The target is a periplasmic or secreted lipoprotein.

Target sequence: MSELPPIAGRQVVKALGKIGYELDRQRGSHIILRQKAYPYRRITIPDHREVAKGTLRSIIRQAGLTMAEFKTLL

Starting binder: QLNYDKRRARRAAERILARLEAIDDEDLGEASKRRQHRAIKADIRAAGVSVATFLAMQEQFLEELGFKMIRGTSAENRRHMIRLLRAMIERLSQ

Structure prediction before any mutation:
């Protein structure tokens, strides 16, 4: 796992927006994003000041990205 | 390397288009969507472009065209995505 600075949930939301994820809804401290293109997958992002590294890895995998690809979106 | 990325993105779009055109309407359930998501990412990488680059180009293209996504049945959504991919291929062929 490449070392990353702390990343807030809203930074993850902004990064995934660049590849077509948009806000679907927020349920408390969880932001739900939806792909604008087929197959319209949903990803849940914790709205925290710092997203746990394991959770971040899971989000990146769900988005279909390598860590290196995700970093290009920051 | 923009022209390089455009050529590879066109190849990726062509692969994805062929895949979506081959999907049976009855094969649009949730498990099939997961399979297609993995297959689409493989298609992109096989064309030689990163998934992030392809999807960012696709998002930019959606904005440029004013392409509107509808909330419809899976078959309706697939047809709209096919239209997007055809337009994208045409634009990337210029």
């Amino acid at each position: 796992m490449s070392e990353l600075p702390p990343i807030a949930g809203r930074q993850v939301v902004k990064a995934l927006g660049k590849i077509g994820y948009e806000l679907d809804r927020q349920r408390g401290s969880h932001i739900i994003l939806r792909q604008k293109a087929y197959p319209y997958r949903r990803i849940t992002i914790p709205d925290h000041r710092e997203v746990a590294k394991g959770t971040l890895r899971s989000i990146i995998r769900q988005a279909g990205l390598t860590m290196a690809e995700f970093k290009t979106l920051l | 390397q923009l022209n390089y990325d455009k050529r590879r993105a066109r190849r990726a779009a062509e692969r994805i288009l062929a895949r979506l055109e081959a999907i049976d309407d009855e094969d649009l359930g949730e498990a099939s969507k997961r399979r297609q998501h993995r297959a689409i990412k493989a298609d992109i990488r096989a064309a030689g472009v990163s998934v992030a680059t392809f999807l960012a180009m696709q998002e930019q293209f959606l904005e440029e065209l004013g392409f509107k996504m509808i909330r419809g049945t899976s078959a309706e959504n697939r047809r709209h995505m096919i239209r997007l991919l055809r337009a994208m291929i045409e634009r990337l062929s210029q």

All structures and binding changes here come from computed predictions of each variant's interface, not from measurements.

## Variant 1

Problem: Does mutating Gln36 to Ile and Arg45 to Leu, in binder helix 2, sacrifice predicted binding strength?

Solution: Yes, and the starting design remains the incumbent. Arg45 hydrogen-bonds to the target's Gly64 backbone and forms a salt bridge with its Glu69, while Gln36 only grazes target Tyr38. Leucine cannot replace those polar bonds, but the variant has no reliable pose, and neither mutation can be singled out.

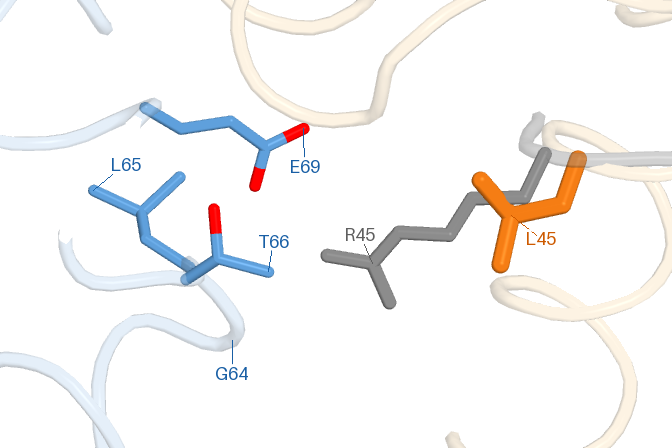
Arg45 (gray) to Leu (orange), with target residues including Gly64 and Glu69 in blue. Throughout, dashed lines are the polar contacts of just the one model drawn; the text counts only contacts that most of the models share.

## Variant 2

Problem: Is His37 to Ile in binder helix 2, with Gln58 to Ala in helix 3, predicted to improve on the incumbent?

Solution: No, it is a large step backward. His37 rests against target Pro39 and Arg41, and Gln58 brushes target Ala37. The variant cannot be placed with confidence, leaving the cause unclear.

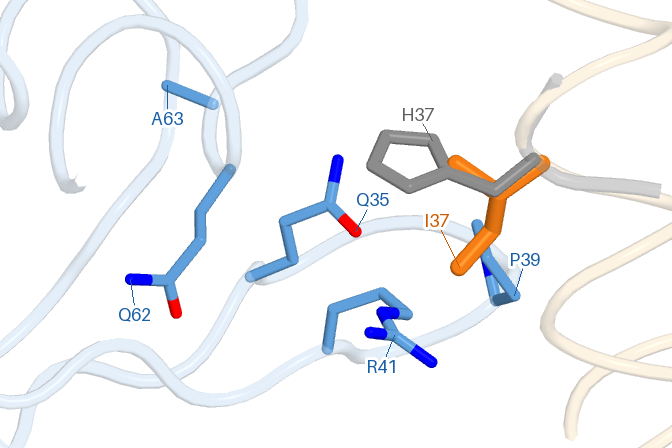
His37 to Ile, overlaid on the incumbent's pose, near target Pro39 and Arg41.

## Variant 3

Problem: Suppose Arg71 to Glu is introduced into a binder loop. What happens to binding?

Solution: Little change is predicted, so Arg71 stays. Arginine pairs with target Asp24 but lies near the target's positive Arg34 and Arg42. Glutamate pairs with Arg34 but lies near Asp24, apparently trading one mix of attraction and repulsion for another.

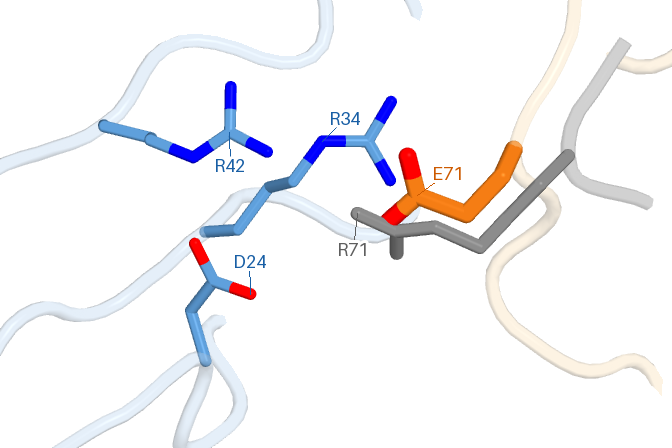
Arg71 to Glu, beside target Asp24, Arg34 and Arg42.

## Variant 4

Problem: Does Arg71 to Tyr, in the same loop, cost the binder strength?

Solution: Yes, predicted binding weakens. A neutral ring cannot keep the salt bridge to target Asp24. This site may prefer a charge of either sign, though no dependable pose is available to confirm it.

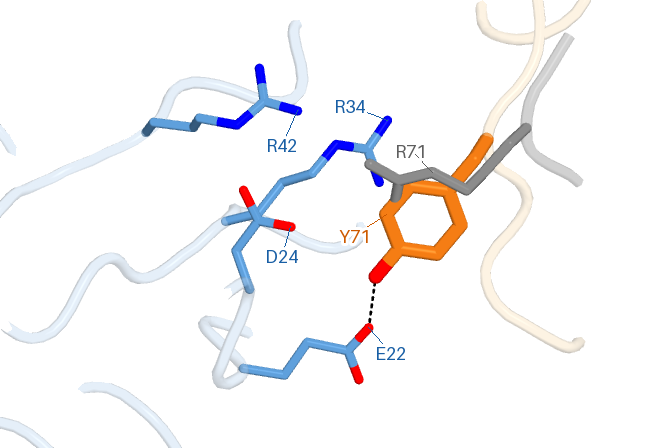
Arg71 to Tyr, near target Glu22, Asp24, Arg34 and Arg42.

## Variant 5

Problem: Is Glu59 to Asn, in binder helix 3, predicted to be an improvement?

Solution: Yes, a large one, and it becomes the incumbent. Glutamate lies against target Lys18, Ile19 and Gly20 and forms a salt bridge with target Lys36. The shorter asparagine hydrogen-bonds to Lys36 and the target's Gly17 backbone, probably benefiting from an amide that both donates and accepts. Binder Gln58 also gains a bond to the target's Tyr38 backbone.

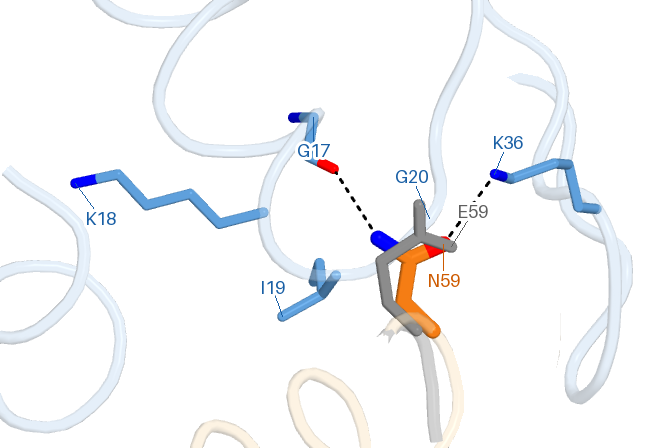
Glu59 to Asn, with target Gly17, Ile19, Gly20 and Lys36.

## Variant 6

Problem: Suppose the binder takes Ile40 to Met in helix 2 and Asn59 to Ala in helix 3. How does binding respond?

Solution: It is predicted to weaken. Methionine keeps the contact with target Tyr38 and adds neighboring Pro39, while alanine retains only target Ile19. Losing Asn59's hydrogen bonds is a plausible cause, although neither mutation is tested alone.

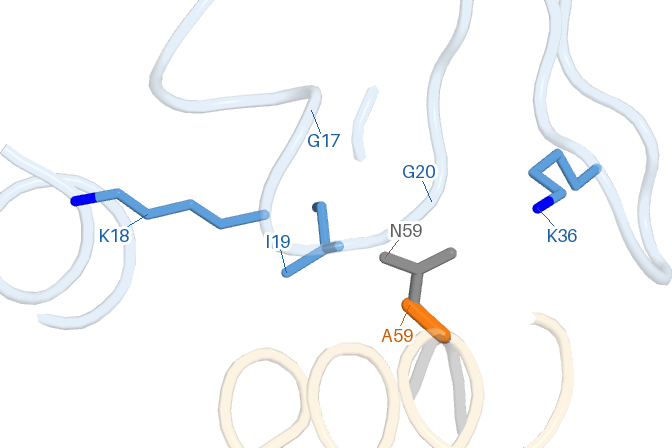
Asn59 to Ala, near target Gly17, Ile19 and Lys36.

## Variant 7

Problem: Does Asn59 to Gln, in binder helix 3, sacrifice strength?

Solution: Yes, predicted strength falls sharply. Glutamine touches target Gly20 but loses the hydrogen bonds to target Gly17 and Lys36. It carries the same amide one carbon farther out, suggesting that reach matters as well as chemistry.

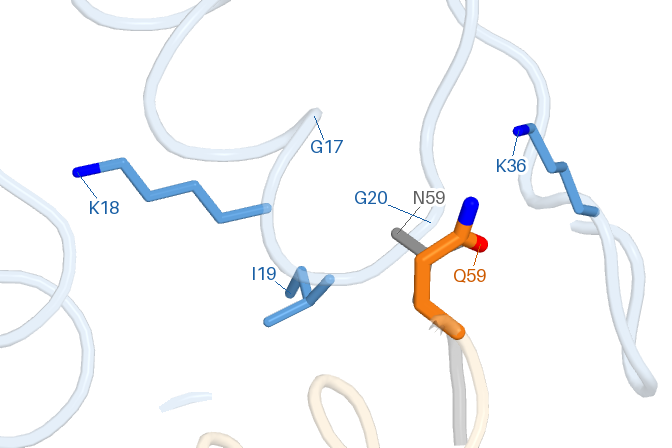
Asn59 to Gln, beside target Gly17, Gly20 and Lys36.

## Variant 8

Problem: Is a binder with Asn59 to Gly expected to surpass the incumbent?

Solution: No, it falls far behind. Glycine holds none of asparagine's contacts steadily, and binder Val51 loses touch with target Leu65. Glycine's flexibility may also loosen helix 3.

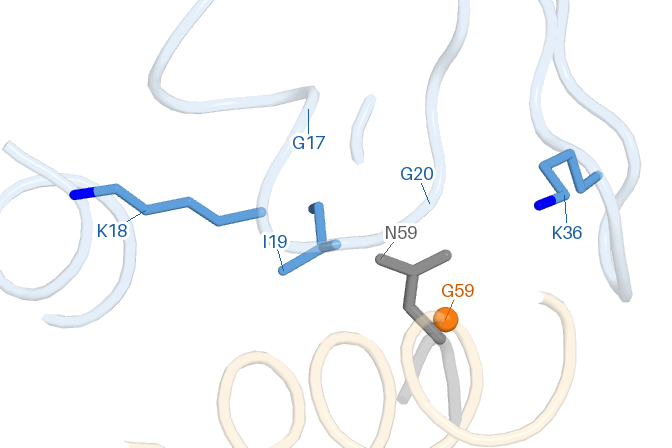
Asn59 to Gly, with target Gly17, Ile19 and Lys36.

## Variant 9

Problem: Suppose Arg45 to Lys enters binder helix 2 and Leu55 to Gln enters helix 3. What becomes of binding?

Solution: It is expected to weaken. Lysine fails to keep arginine's salt bridge with target Glu69. Glutamine still meets target Ile19, but sets a polar group against a hydrophobic side chain. Either change could contribute.

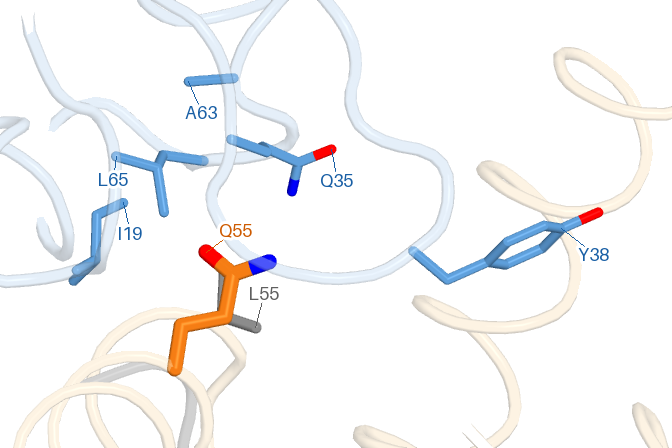
Leu55 to Gln, near target Ile19 and Leu65.

## Variant 10

Problem: Does His37 to Asn, in binder helix 2, give up binding strength?

Solution: No, predicted strength is roughly preserved, and the incumbent stays. Histidine nestles against target Tyr38 and Pro39 and hydrogen-bonds to target Arg41, whereas asparagine hardly reaches them. The contacts do not explain this tolerance.

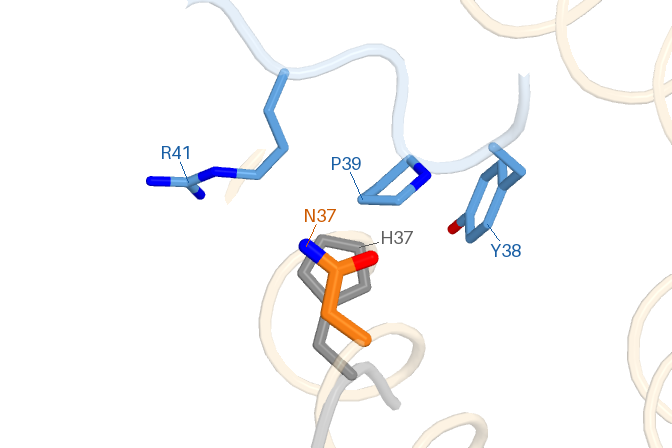
His37 to Asn, beside target Tyr38, Pro39 and Arg41.

## Variant 11

Problem: Are Ala52 to Asn and Ala56 to Trp, together in binder helix 3, a predicted improvement?

Solution: No, they are a major setback. Asn52 keeps alanine's contacts with target Glu69 and Leu73 and adds a hydrogen bond to target Thr72. Trp56 leans on target Lys18, which alanine only skims. However, binder Ser50 loses target Glu69, and binder Gln58 loses its bond to target Tyr38. The added bulk may shift the helix.

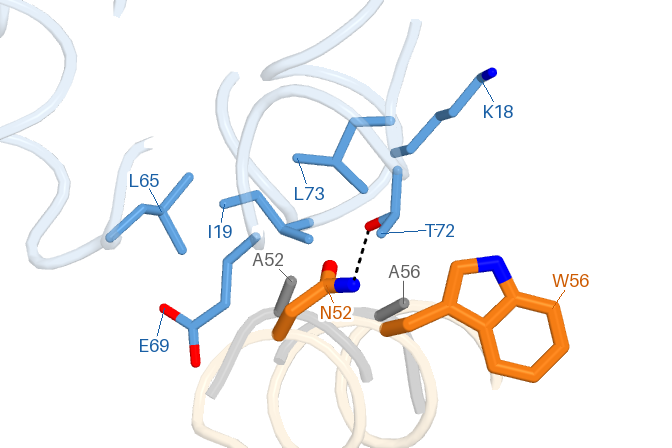
Ala52 to Asn and Ala56 to Trp, with target Lys18, Glu69, Thr72 and Leu73.

## Variant 12

Problem: Suppose binder helix 3 carries Asn59 to Lys. What happens to affinity?

Solution: Modelled affinity drops. Lysine lies along target Gly17, Lys18 and Gly20 without asparagine's hydrogen bonds and no longer engages target Lys36. Contact alone seems a poor substitute for a well-placed amide.

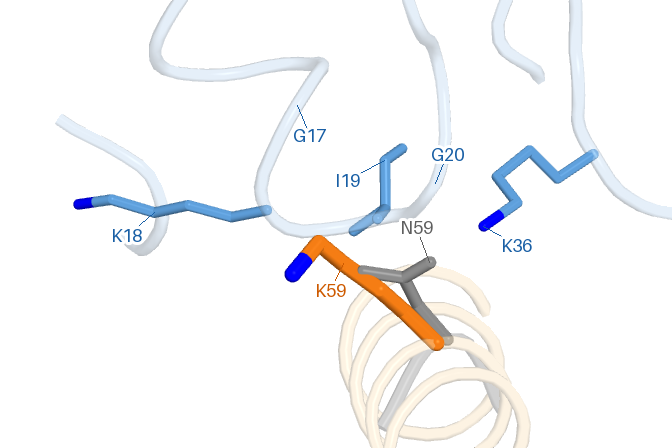
Asn59 to Lys, near target Gly17, Lys18, Gly20 and Lys36.

## Variant 13

Problem: Do Ala52 to His and Gln58 to Trp, in binder helix 3, sacrifice strength?

Solution: Yes, the predicted loss is large. Ala52 sits against target Glu69 and Leu73, and Gln58 bonds to the target's Tyr38 backbone. Bulky rings may not fit here, but without a trustworthy pose that remains a guess.

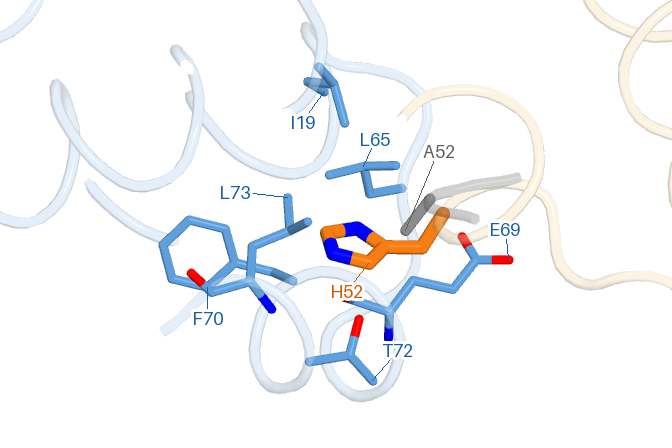
Ala52 to His, superimposed on the incumbent's pose, near target Glu69, Thr72 and Leu73.

## Variant 14

Problem: Is Met69 to Pro in a binder loop, with Asn77 to Gln in helix 4, predicted to beat the incumbent?

Solution: Yes, by a wide margin, and both mutations carry forward. Methionine touches target Glu22, Arg34 and Lys36, while proline keeps only Lys36. Gln77 loses a backbone hydrogen bond to target Tyr40 but stays against it and reaches target Tyr38. Proline may stiffen the loop and glutamine may improve aromatic packing, but their effects cannot be separated.

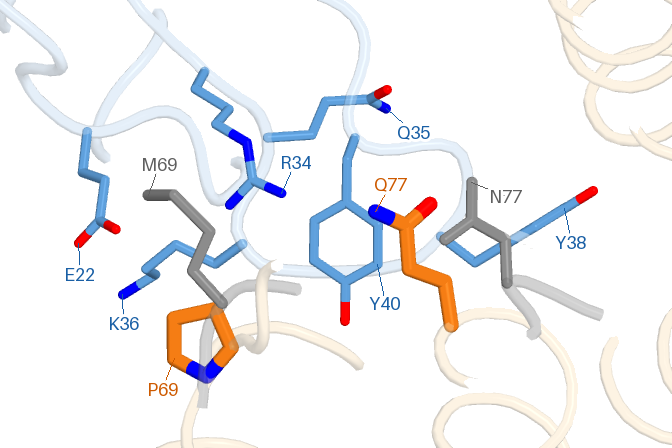
Met69 to Pro and Asn77 to Gln, with target Lys36, Tyr38 and Tyr40.

## Variant 15

Problem: Suppose the binder receives Leu62 to Met in helix 3 and Met81 to Lys in helix 4. How does binding change?

Solution: It is predicted to improve, making this the incumbent. Met62 extends leucine's contact with target Lys36 to neighboring Ala37. Lys81 lies against target Tyr38, as methionine does, and adds a hydrogen bond to its backbone. Together these gains appear to outweigh the loss of binder Gln36's hydrogen bond and binder Gln77's contact with that tyrosine.

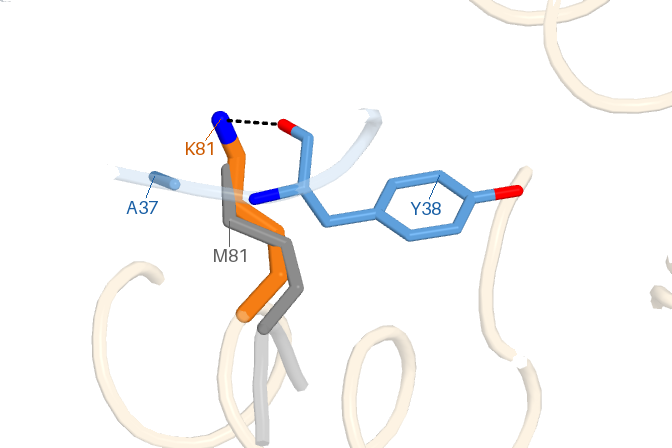
Met81 to Lys, beside target Ala37 and Tyr38.

## Variant 16

Problem: Do His37 to Arg and Arg45 to Glu, in binder helix 2, cost binding strength?

Solution: No, computed strength is about level, and the incumbent stays. Arg37 keeps histidine's contacts with target Pro39 and Arg41, despite sharing the latter's charge. Glu45 loses arginine's bonds to target Gly64 and Glu69. The contacts leave the unchanged outcome unexplained.

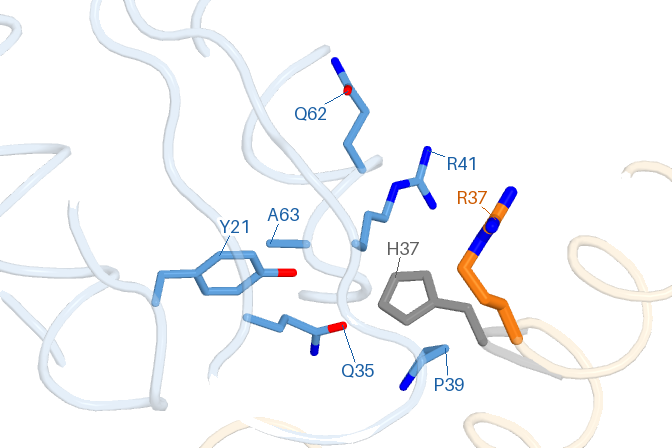
His37 to Arg, near target Pro39 and Arg41.

## What the predictions favor

The best design is variant 15, predicted to bind far better than the start. It carries Glu59 to Asn, Leu62 to Met, Met69 to Pro, Asn77 to Gln and Met81 to Lys.

Final binder: QLNYDKRRARRAAERILARLEAIDDEDLGEASKRRQHRAIKADIRAAGVSVATFLAMQNQFMEELGFKPIRGTSAEQRRHKIRLLRAMIERLSQ

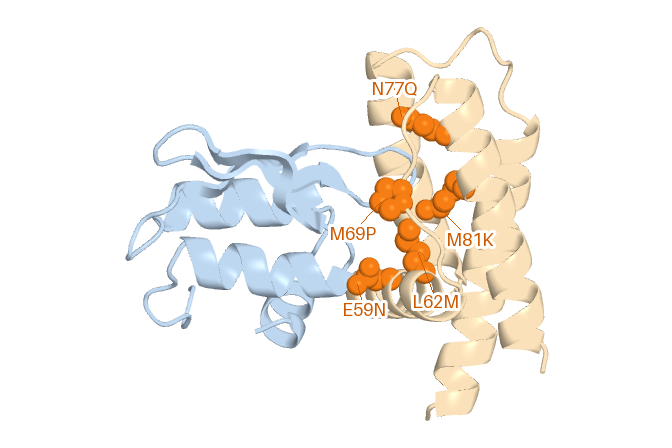
The final complex, with the target pale blue, the binder pale orange and side chains that differ from the start as orange spheres.

The clearest preference is for a short amide at binder position 59, bonding to target Gly17 and Lys36. Glu, Ala, Gln, Gly and Lys all appear in poorer variants.

The predictions also favor surrounding the target's loop from Lys36 to Arg41. Binder Leu20, Ile40 and Lys81 offer hydrocarbon surface to its Tyr38, with Lys81 also bonding to the backbone. Rigid Pro69 with polar Gln77, and flexible Met62 with Lys81, are supported only as pairs.

Elsewhere in the binder, the safer choices are hydrophobic Val51 and Leu55 against target Leu65 and Ile19, small residues at 52 and 56, and a charge at 71. Bulk at 52, 56 and 58 is best avoided, though that evidence comes from paired mutations. Binder His37 and Arg45 contact the target, but some replacements leave predicted binding about the same.